The target is E2 family protein E, from Bacillota.

Target sequence: MPLLEDDEQYLTEKGWRFEIHEEPERTLLVIKDYQLPSKFTLDMTDVLIIIPRLYPMNPLDMFWVRPEIRLKASGAYPQAADYFENYLGDRWQRFSRHYQWRPNIDSLESHLRVIQNSLERA

Starting antibody Fv, with its heavy (H:) and light (L:) chains each numbered sequentially: VH: EVQLVESGPALVKPTQTLTLTCSFSGFSLDTDGEMVSWIRQPPGKALEWLALIALVLGKDYITYSSSLKTRLTISKDTSKSQVVLTMTNMDPVDTATYYCARLVFVQDTNAFVFDLWGRGTLVTVSS VL: QPVLTQPPSASGTPGQRVTISCSGSSSLIDANRISWYQQVPGTAPKLLIYGDDKRASGVPDRFSGSKSATSASLAISGLQSEDEADYYCAAFDSIGSDTTVFGGGTKLTVL

Backbone model:
């Protein structure tokens, strides 16, 4: 499935490089070279968002990163970010972050804001 | 009142095509957010999910059980408040109670749940 | 193929606490919301628990749900004879295939 028109427009307006990888039952969106807060072991990473076919009725939930990141100060994985899953032939670190989804209001834009806030508060 | 009622033949011969109708009231499939599935249960055995139909962004969205998808077709007629399931090439192992059920998204938890079930209709496949 | 595994049977005496487990991969259980259905023999299933731990309308507070990364549990405290039924856990696999996965079911006997 291609991105929704509003979602593609949002990504373009923000100037992110992204890749769209279609699977039979979902779309894998990869945001390239996502800038990270300085508290992490890397300055940037790729961010994977899984977009189910029922989106926006089905929530966007969680996110994944590659390469993996840790907190500099402790050397530990962030909270609920110590599971890894395979996508696109690579191993991705899962960030299990959940929030109340509102199908008529929330979108890729609001999910990316949740991702940013989650990384800042980690 | 919100309800779903399954109807169709009680007896089908092997190789025949089964057609089941789910007649529902108290909700609609011409707006986003409410969906209908078919689920079956062989006597004494577990529930098995079969298919889902929904309206998403003005288009019908359909998913099928991967093991049965070549045999299943689901459709809706919103003017009649009906969902129809067709299953081809019936076999005695397909003997089961067939349920239609409403799937809803519960926003406070992000859960998809079957909040309403029909009473089921037993279909026996025998020569 | 995602699978939810339940014990085939469970039992208890009136007044006891019984738990029914539901296990699976973290990509199924941690990533999705778990629901529980009660099926009295000869009837259609009924929703008991949704969103891992929320009771459906009209469900007594002696029924409760909980979840870890690879397991979900239904607990019934103060067991009553009317609780004798089959219990199914389920998940809508929103990350995988937009399909519902049911557990194999647990037959609860009240002794």
């Amino acid at each position: 499935m291609p991105l929704l028109e509003d979602d593609e427009q949002y990504l373009t307006e923000k100037g992110w490089r992204f890749e769209i990888h279609e699977e039979p039952e979902r779309t894998l969106l990869v945001i390239k070279d996502y800038q990270l807060p300085s508290k992490f072991t890397l300055d940037m990473t790729d961010v994977l968002i899984i977009i189910p076919r029922l989106y926006p009725m089905n929530p966007l939930d969680m996110f994944w990163v590659r390469p993996e990141i840790r907190l500099k100060a402790s050397g530990a994985y962030p909270q609920a970010a110590d599971y890894f899953e395979n996508y696109l032939g690579d191993r991705w670190q899962r960030f299990s972050r959940h929030y109340q989804w509102r199908p008529n209001i929330d979108s890729l834009e609001s999910h990316l804001r949740v991702i940013q806030n989650s990384l800042e508060r980690a | 009142e919100v309800q779903l009622v399954e109807s169709g033949p009680a007896l089908v011969k092997p190789t025949q095509t089964l057609t089941l109708t789910c007649s529902f009231s108290g909700f609609s499939l011409d707006t986003d957010g409410e969906m209908v599935s078919w689920i079956r249960q062989p006597p004494g055995k577990a529930l098995e999910w079969l298919a889902l139909i929904a309206l998403v962004l003005g288009k019908d969205y359909i998913t099928y059980s991967s093991s049965l998808k070549t045999r299943l077709t689901i459709s809706k007629d919103t003017s009649k408040s009906q969902v129809v399931l067709t299953m081809t090439n019936m076999d005695p192992v397909d003997t089961a109670t067939y349920y239609c059920a409403r799937l809803v998204f519960v926003q406070d938890t992000n859960a998809f749940v079957f909040d309403l079930w029909g009473r089921g209709t037993l279909v026996t496949v025998s020569s | 193929q995602p699978v939810l595994t339940q014990p085939p049977s469970a039992s208890g005496t009136p007044g006891q606490r019984v738990t029914i487990s539901c296990s699976g991969s973290s990509s199924l259980i941690d990533a999705n919301r778990i629901s529980w259905y009660q099926q009295v023999p000869g009837t259609a299933p009924k929703l008991l628990i949704y969103g891992d731990d929320k009771r459906a309308s009209g469900v007594p507070d002696r029924f409760s749900g909980s979840k870890s990364a690879t397991s979900a549990s239904l607990a019934i405290s103060g067991l009553q004879s009317e609780d004798e039924a089959d219990y199914y856990c389920a998940a809508f696999d929103s990350i995988g295939s937009d399909t519902t996965v049911f557990g194999g079911g647990t037959k609860l006997t009240v002794l």

The structures and binding effects described here are all predicted by computation, and none has been measured.

## Mutant 1: H:L52M

H:L52M is predicted to bind more weakly than the starting design, which remains the running best. The leucine sits in CDR-H2 and only grazes target L54. With methionine there, the model cannot place the antibody reliably, so there are no new contacts to compare. A branched leucine may support the loop better than a flexible methionine, but the small original contact does not explain the result.

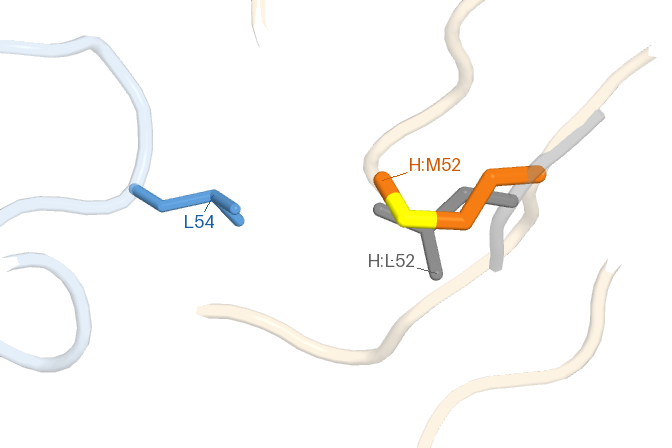
H:L52M beside target L54, with the old side chain in gray, the new one in orange and the target in blue. These views use one predicted model apiece and draw its polar contacts as dashes; some don't hold up in repeat predictions, and the text doesn't count them.

## Mutant 2: H:V56I/H:N110R

H:V56I/H:N110R is far less likely to bind, by the model, and is dropped. H:V56 in CDR-H2 rests against target L54. H:N110 in CDR-H3 lies against target P59 and W101 and hydrogen-bonds to the backbone of Y99 and W101, a job suited to its short amide. Both swaps add bulk at occupied sites, and no dependable complex emerges. Crowding is plausible, though neither swap can be singled out.

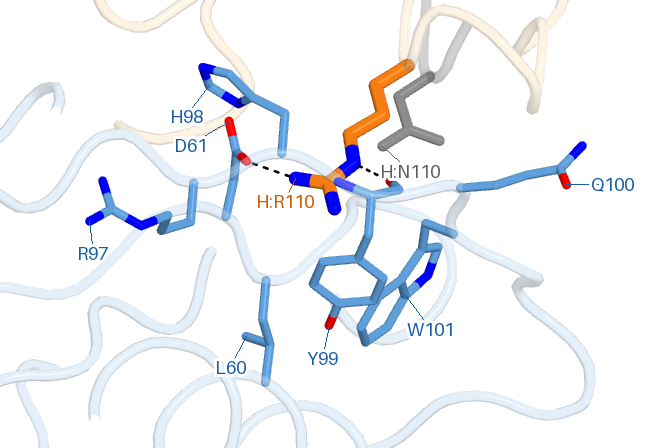
H:N110R with target L60, D61 and the stretch from R97 to W101.

## Mutant 3: L:S26V/L:I95F

For L:S26V/L:I95F the predicted effect is positive, and it becomes the running best. In CDR-L1, valine keeps the serine's contact with target Y83, although the backbone hydrogen bond to R94 goes. In CDR-L3, phenylalanine keeps the isoleucine's backbone bond to target R26 and its contacts with I50, M62 and W64, and also reaches D61. Nearby, L:S94 gains a hydrogen bond to target N58, while L:A31 leaves M62.

Both swaps put more nonpolar surface against aromatic or greasy target residues. That may be the benefit, but their shares cannot be separated.

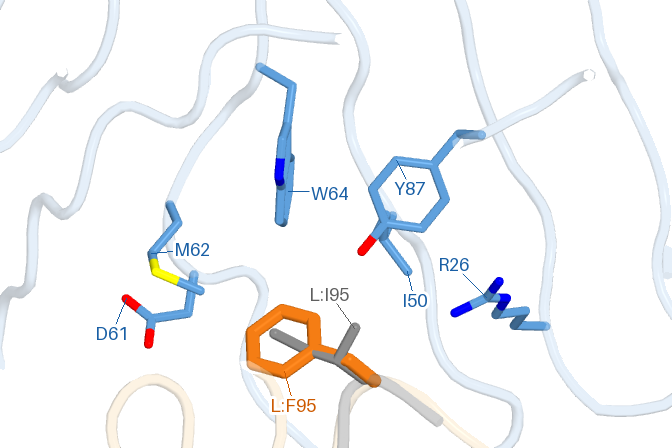
L:I95F among target R26, I50, D61, M62, W64 and Y87.

## Mutant 4: H:D108K/L:S27K

The predicted effect of H:D108K/L:S27K is negative, so neither swap is kept. H:108 in CDR-H3 only skims target Q100, before and after. L:S27 in CDR-L1 is at the fringe of target E85, and lysine brushes both E85 and Y87 without forming a salt bridge. These slight contacts do not account for the decline. One possibility is that the added positive charge suits the loops poorly while finding no partner on the target.

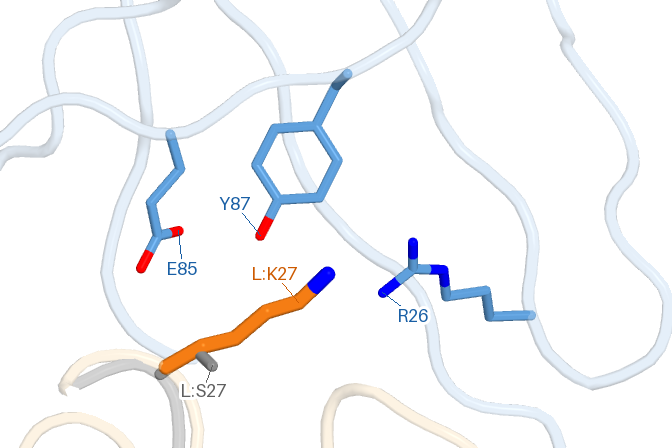
L:S27K near target R26, E85 and Y87.

## Mutant 5: L:D98E

L:D98E is predicted to bind more tightly and becomes the running best. The aspartate in CDR-L3 touches target L54 and hydrogen-bonds to N58 and to the backbone of R53 and L54. Glutamate gives up these contacts and merely grazes R53.

The gains appear elsewhere in the loop. The backbones of L:D93 and L:S94 now hydrogen-bond to target R53. L:F95 moves off target M62 and W64 and lies against R26, losing its backbone bond there. The extra methylene seems to let CDR-L3 settle differently while keeping its charge, so the effect is best read across the whole loop.

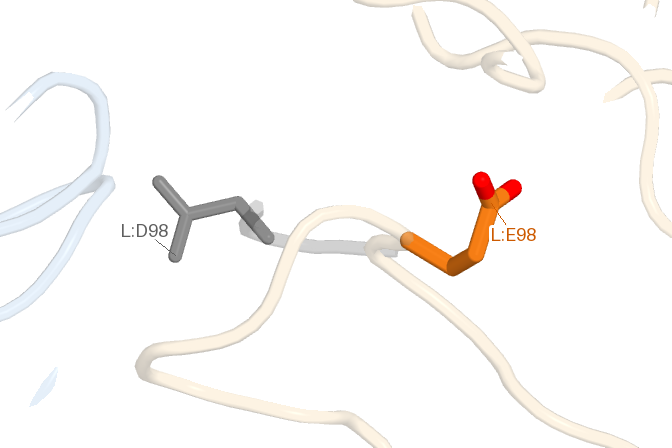
L:D98E, with the old binder overlaid on the new pose and no target residue near enough to draw.

## Mutant 6: L:F92I

With L:F92I, the antibody is predicted to bind much more weakly, and phenylalanine stays. Its ring, in CDR-L3, lies against target R53 and L54, whereas isoleucine makes no lasting contact. The backbone bonds from L:D93 and L:S94 to R53 also disappear, as does the contact between L:F95 and target R26. This single swap shows that hydrophobicity alone is not enough here. The broad ring probably supports the loop's shape as well as touching the target.

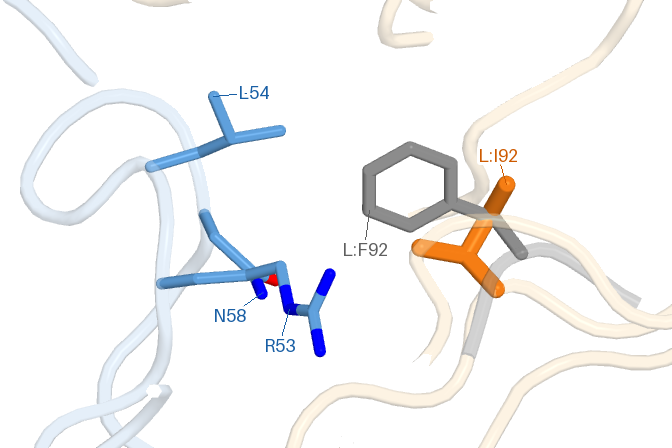
L:F92I beside target R53, L54 and N58.

## Mutant 7: H:F112K/L:V26I

H:F112K/L:V26I has a strongly negative predicted effect and is set aside. H:F112 in CDR-H3 covers target M57 and N58. Lysine touches and hydrogen-bonds to N58 but abandons M57. H:M35 also loses target M57, H:Q107 loses W101, and L:D93 loses its bond to R53. Isoleucine at L:26 makes fuller contact with target Y83, which the valine only grazes in the running best.

Putting a charge in place of a ring beside a methionine is the likelier cost, although the pair does not isolate it.

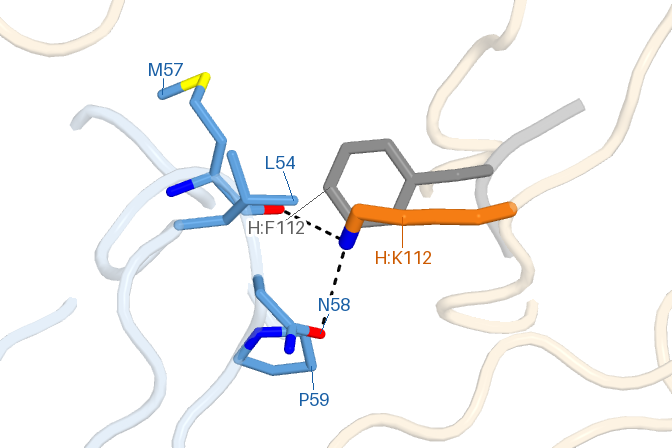
H:F112K with target L54, M57, N58 and P59.

## Mutant 8: H:Y61S/H:N110R

H:Y61S/H:N110R leaves predicted binding about the same and is not carried forward. H:Y61 in CDR-H2 hydrogen-bonds to target R53 and leans on L54, and serine scarcely reaches either. Arginine at H:110 keeps the contact with target P59 and the bond to the Y99 backbone. It trades the W101 backbone bond for one to L60 and adds a salt bridge with D61.

The salt bridge may offset the lost tyrosine contacts, or both swaps may matter little. Arginine can evidently fit here, so the result for mutant 2 probably depends on H:V56I or on the surrounding sequence.

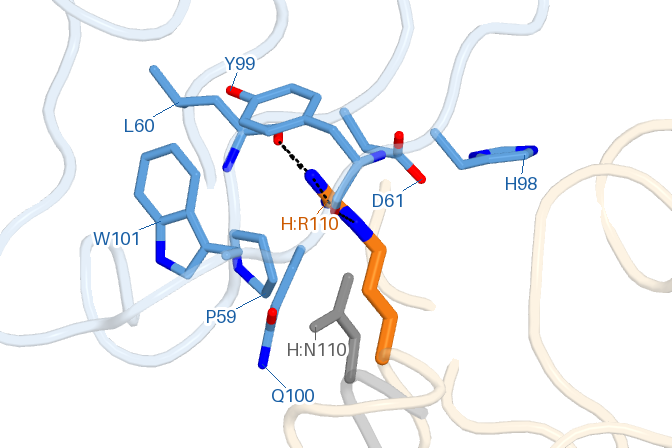
H:N110R with target P59, L60, D61 and H98 through W101.

## Mutant 9: L:S94A

By the model, L:S94A is about as likely to bind as the running best, which keeps its serine. That CDR-L3 serine hydrogen-bonds to target N58 and makes a backbone-to-backbone bond with R53. Alanine loses both but bonds to N58 through its own backbone. L:F95 shifts from target R26 and P52 back toward M62 and W64 and regains its backbone bond to R26. The hydroxyl appears dispensable, perhaps because the loop has another comparable way to sit.

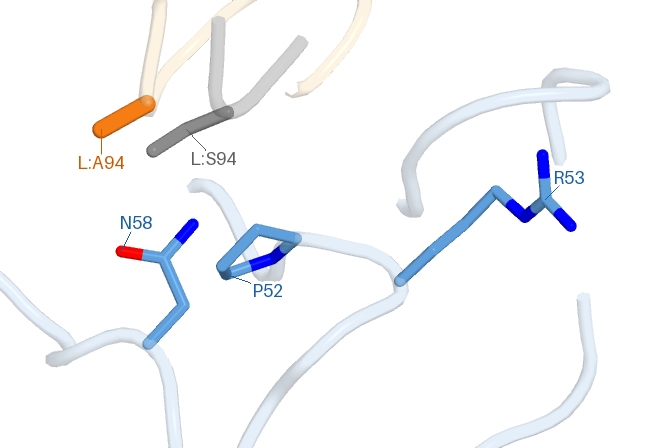
L:S94A beside target P52, R53 and N58.

## Mutant 10: L:G96L/L:E98D

L:G96L/L:E98D is predicted to bind far more weakly, and the running best stands. The glycine in CDR-L3 makes a backbone bond to target R53, while leucine only brushes E25 and R26. Aspartate at L:98 recovers its original contacts with target R53, L54 and N58, but L:D93 and L:S94 lose their backbone bonds to R53.

Undoing the swap from mutant 5 probably explains part of the decline. Leucine may add to it by restricting a turn that glycine makes easily.

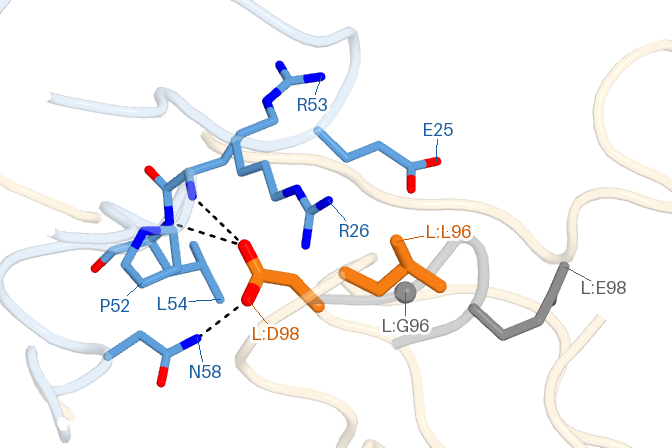
L:G96L/L:E98D with target E25, R26, P52, R53, L54 and N58, the old binder overlaid on the new pose.

## Mutant 11: L:S94T/L:F95P

The model rates L:S94T/L:F95P less likely to bind, so it is dropped. Threonine touches target N58 and bonds to it through the backbone, but lacks the serine's bond to R53. Proline makes a backbone bond to target R26 and replaces none of the phenylalanine's packing against R26, I50 and P52. L:D93 and L:G96 also lose their bonds to R53, although L:E98 moves onto target P52 and the R53 backbone. Lost nonpolar contact and a stiffer loop could both contribute.

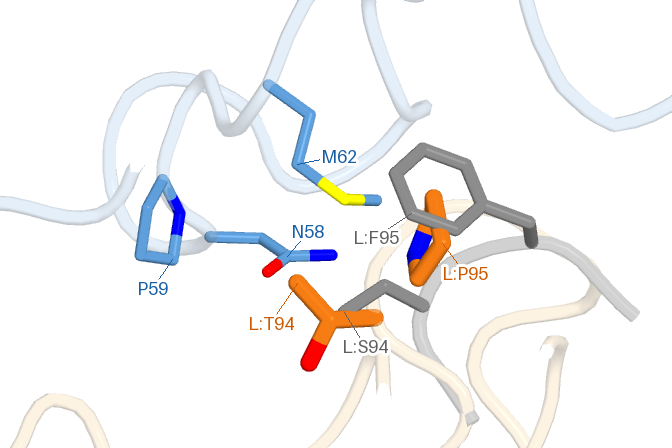
L:S94T/L:F95P near target N58, P59 and M62, the old binder overlaid on the new pose.

## Mutant 12: L:F95I/L:E98D

For L:F95I/L:E98D the predicted effect is large and negative, and neither reversion is kept. Isoleucine touches target M62 and makes a backbone bond to R26, in place of the ring's contacts with R26, I50 and P52. Aspartate again bonds to target R53, L54 and N58, and again L:D93 and L:S94 lose their bonds to R53.

CDR-L3 now has its starting sequence back. The shared pattern with mutant 10 casts suspicion on the aspartate, while the isoleucine's part remains unresolved.

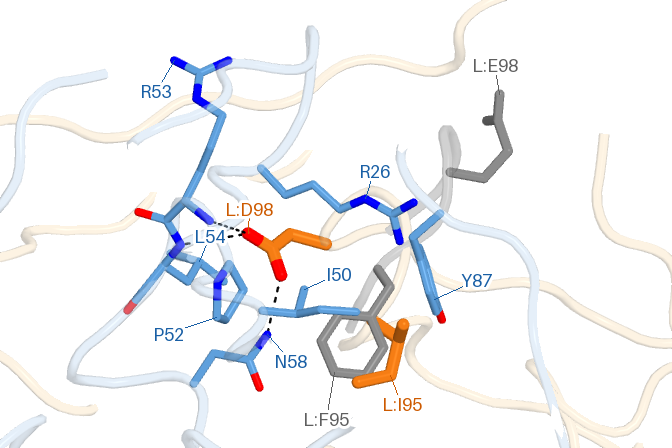
L:F95I/L:E98D with target R26, I50, P52, R53, L54, N58 and Y87, the old binder overlaid on the new pose.

## Mutant 13: H:L55V/L:T99S

H:L55V/L:T99S has an essentially neutral predicted effect, and the running best is unchanged. Leucine and valine at H:55 in CDR-H2 both make only glancing contact with target M57. In CDR-L3, L:T99 rests against target R53, and serine offers a backbone bond to it instead. L:F95 again turns toward target M62 and W64, and L:S94 loses its R53 bond. Trimming a carbon from each of these side chains seems to be tolerated.

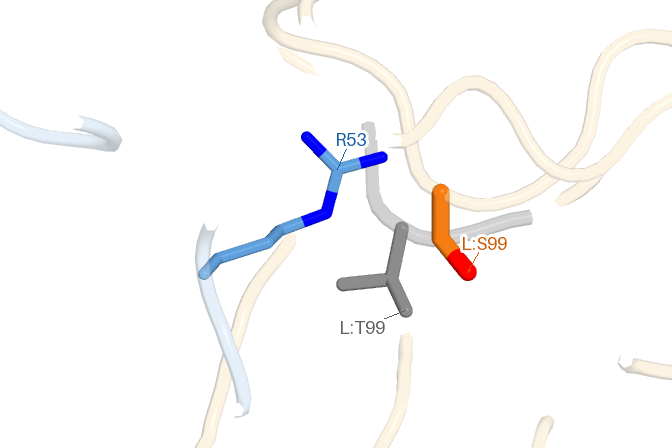
L:T99S beside target R53.

## Mutant 14: H:N110L/H:F112Y

H:N110L/H:F112Y is much less likely to bind, by the model, and is discarded. No trustworthy pose is found, so any explanation rests on the old contacts. Leucine cannot make the side-chain hydrogen bonds that H:N110 offers the backbone of target Y99 and W101. Tyrosine adds a hydroxyl to the ring that lies against target M57 and N58, where it may lack room or a partner. Either CDR-H3 swap could be responsible.

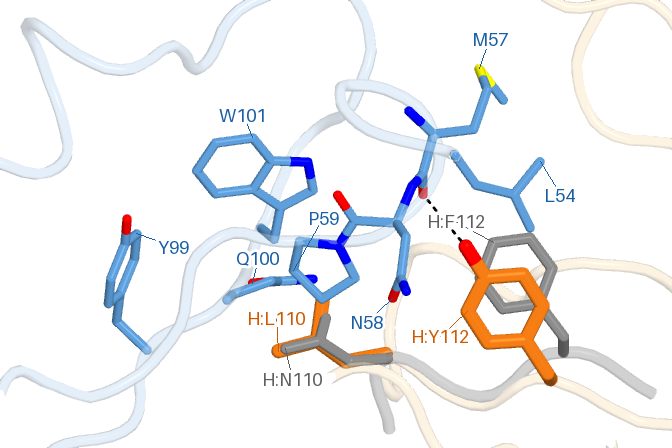
H:N110L/H:F112Y with target L54, M57, N58, P59, Y99, Q100 and W101.

## Mutant 15: L:L28F/L:F95I

L:L28F/L:F95I is predicted to bind more tightly and becomes the running best. Neither leucine nor phenylalanine at L:28 in CDR-L1 holds a contact with the target. Isoleucine at L:95 keeps the ring's contact with target I50, gives up P52, gains W64 and meets R26 through a backbone bond.

Elsewhere, H:V56 gains target M57, the backbone of framework residue H:I62 bonds to R53, and L:D30 lies against R94. H:M35 leaves target M57, H:Q107 leaves W101, and L:F92 leaves L54. The new ring at L:28 may reshape the light-chain loops from within, but neither swap is isolated. Isoleucine at L:95 is clearly workable in this setting, which further implicates the aspartate in mutant 12.

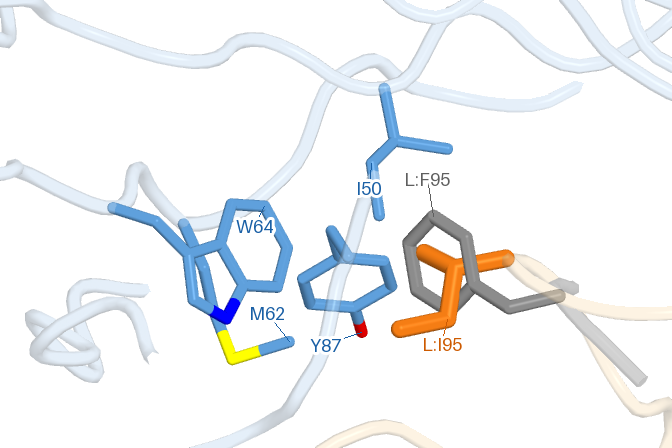
L:F95I with target I50, M62, W64 and Y87, the old binder overlaid on the new pose.

## What the target asks of a binder

Mutant 15 is the overall best. It differs from the start by L:S26V/L:L28F/L:D98E, has a confidently modelled interface, and is predicted to bind far more tightly.

Final sequence: VH: EVQLVESGPALVKPTQTLTLTCSFSGFSLDTDGEMVSWIRQPPGKALEWLALIALVLGKDYITYSSSLKTRLTISKDTSKSQVVLTMTNMDPVDTATYYCARLVFVQDTNAFVFDLWGRGTLVTVSS VL: QPVLTQPPSASGTPGQRVTISCSGSVSFIDANRISWYQQVPGTAPKLLIYGDDKRASGVPDRFSGSKSATSASLAISGLQSEDEADYYCAAFDSIGSETTVFGGGTKLTVL

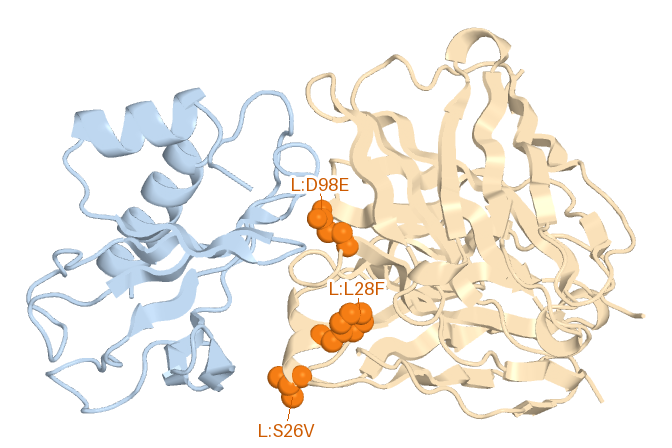
The whole final complex, with the target in pale blue, the binder in pale orange and the side chains that differ from the start as orange spheres.

The predictions favor nonpolar and aromatic cover for the target loop from R53 to P59. H:V56, H:L57 and H:Y61 cover R53, L54, P56 and M57 between them, while H:F105 and H:F112 cover M57, N58 and P59. H:F105 also reaches target W101 and P103. The target backbone from Y99 to W101 takes hydrogen bonds, and appears to suit a polar side chain at H:110, either asparagine or, in one setting, arginine.

On the light chain, the best-supported preferences are phenylalanine at L:92 and glutamate over aspartate at L:98, since single swaps test both. In the final pose, L:E98 itself hydrogen-bonds to target N58 and the backbone of R53 and L54. L:95 takes a sizeable hydrophobe, isoleucine or phenylalanine, near target I50 and W64. L:V26 meets target Y83, and L:D30, never varied, pairs with R94 and bonds to S96 and H98. L:F28 belongs to the best combination without touching the target, while L:94, L:99 and H:55 tolerate the small reductions tried.

The predictions argue against H:L52M, L:F92I and a return to L:D98. With less certainty, because they come in pairs, they also disfavor replacing H:F112, enlarging H:V56 or L:G96, placing leucine at H:110 or proline at L:95, and adding lysines at the rim. Extra hydrogen bonds at one residue do not guarantee tighter predicted binding, and each swap is best judged by how its whole loop then sits.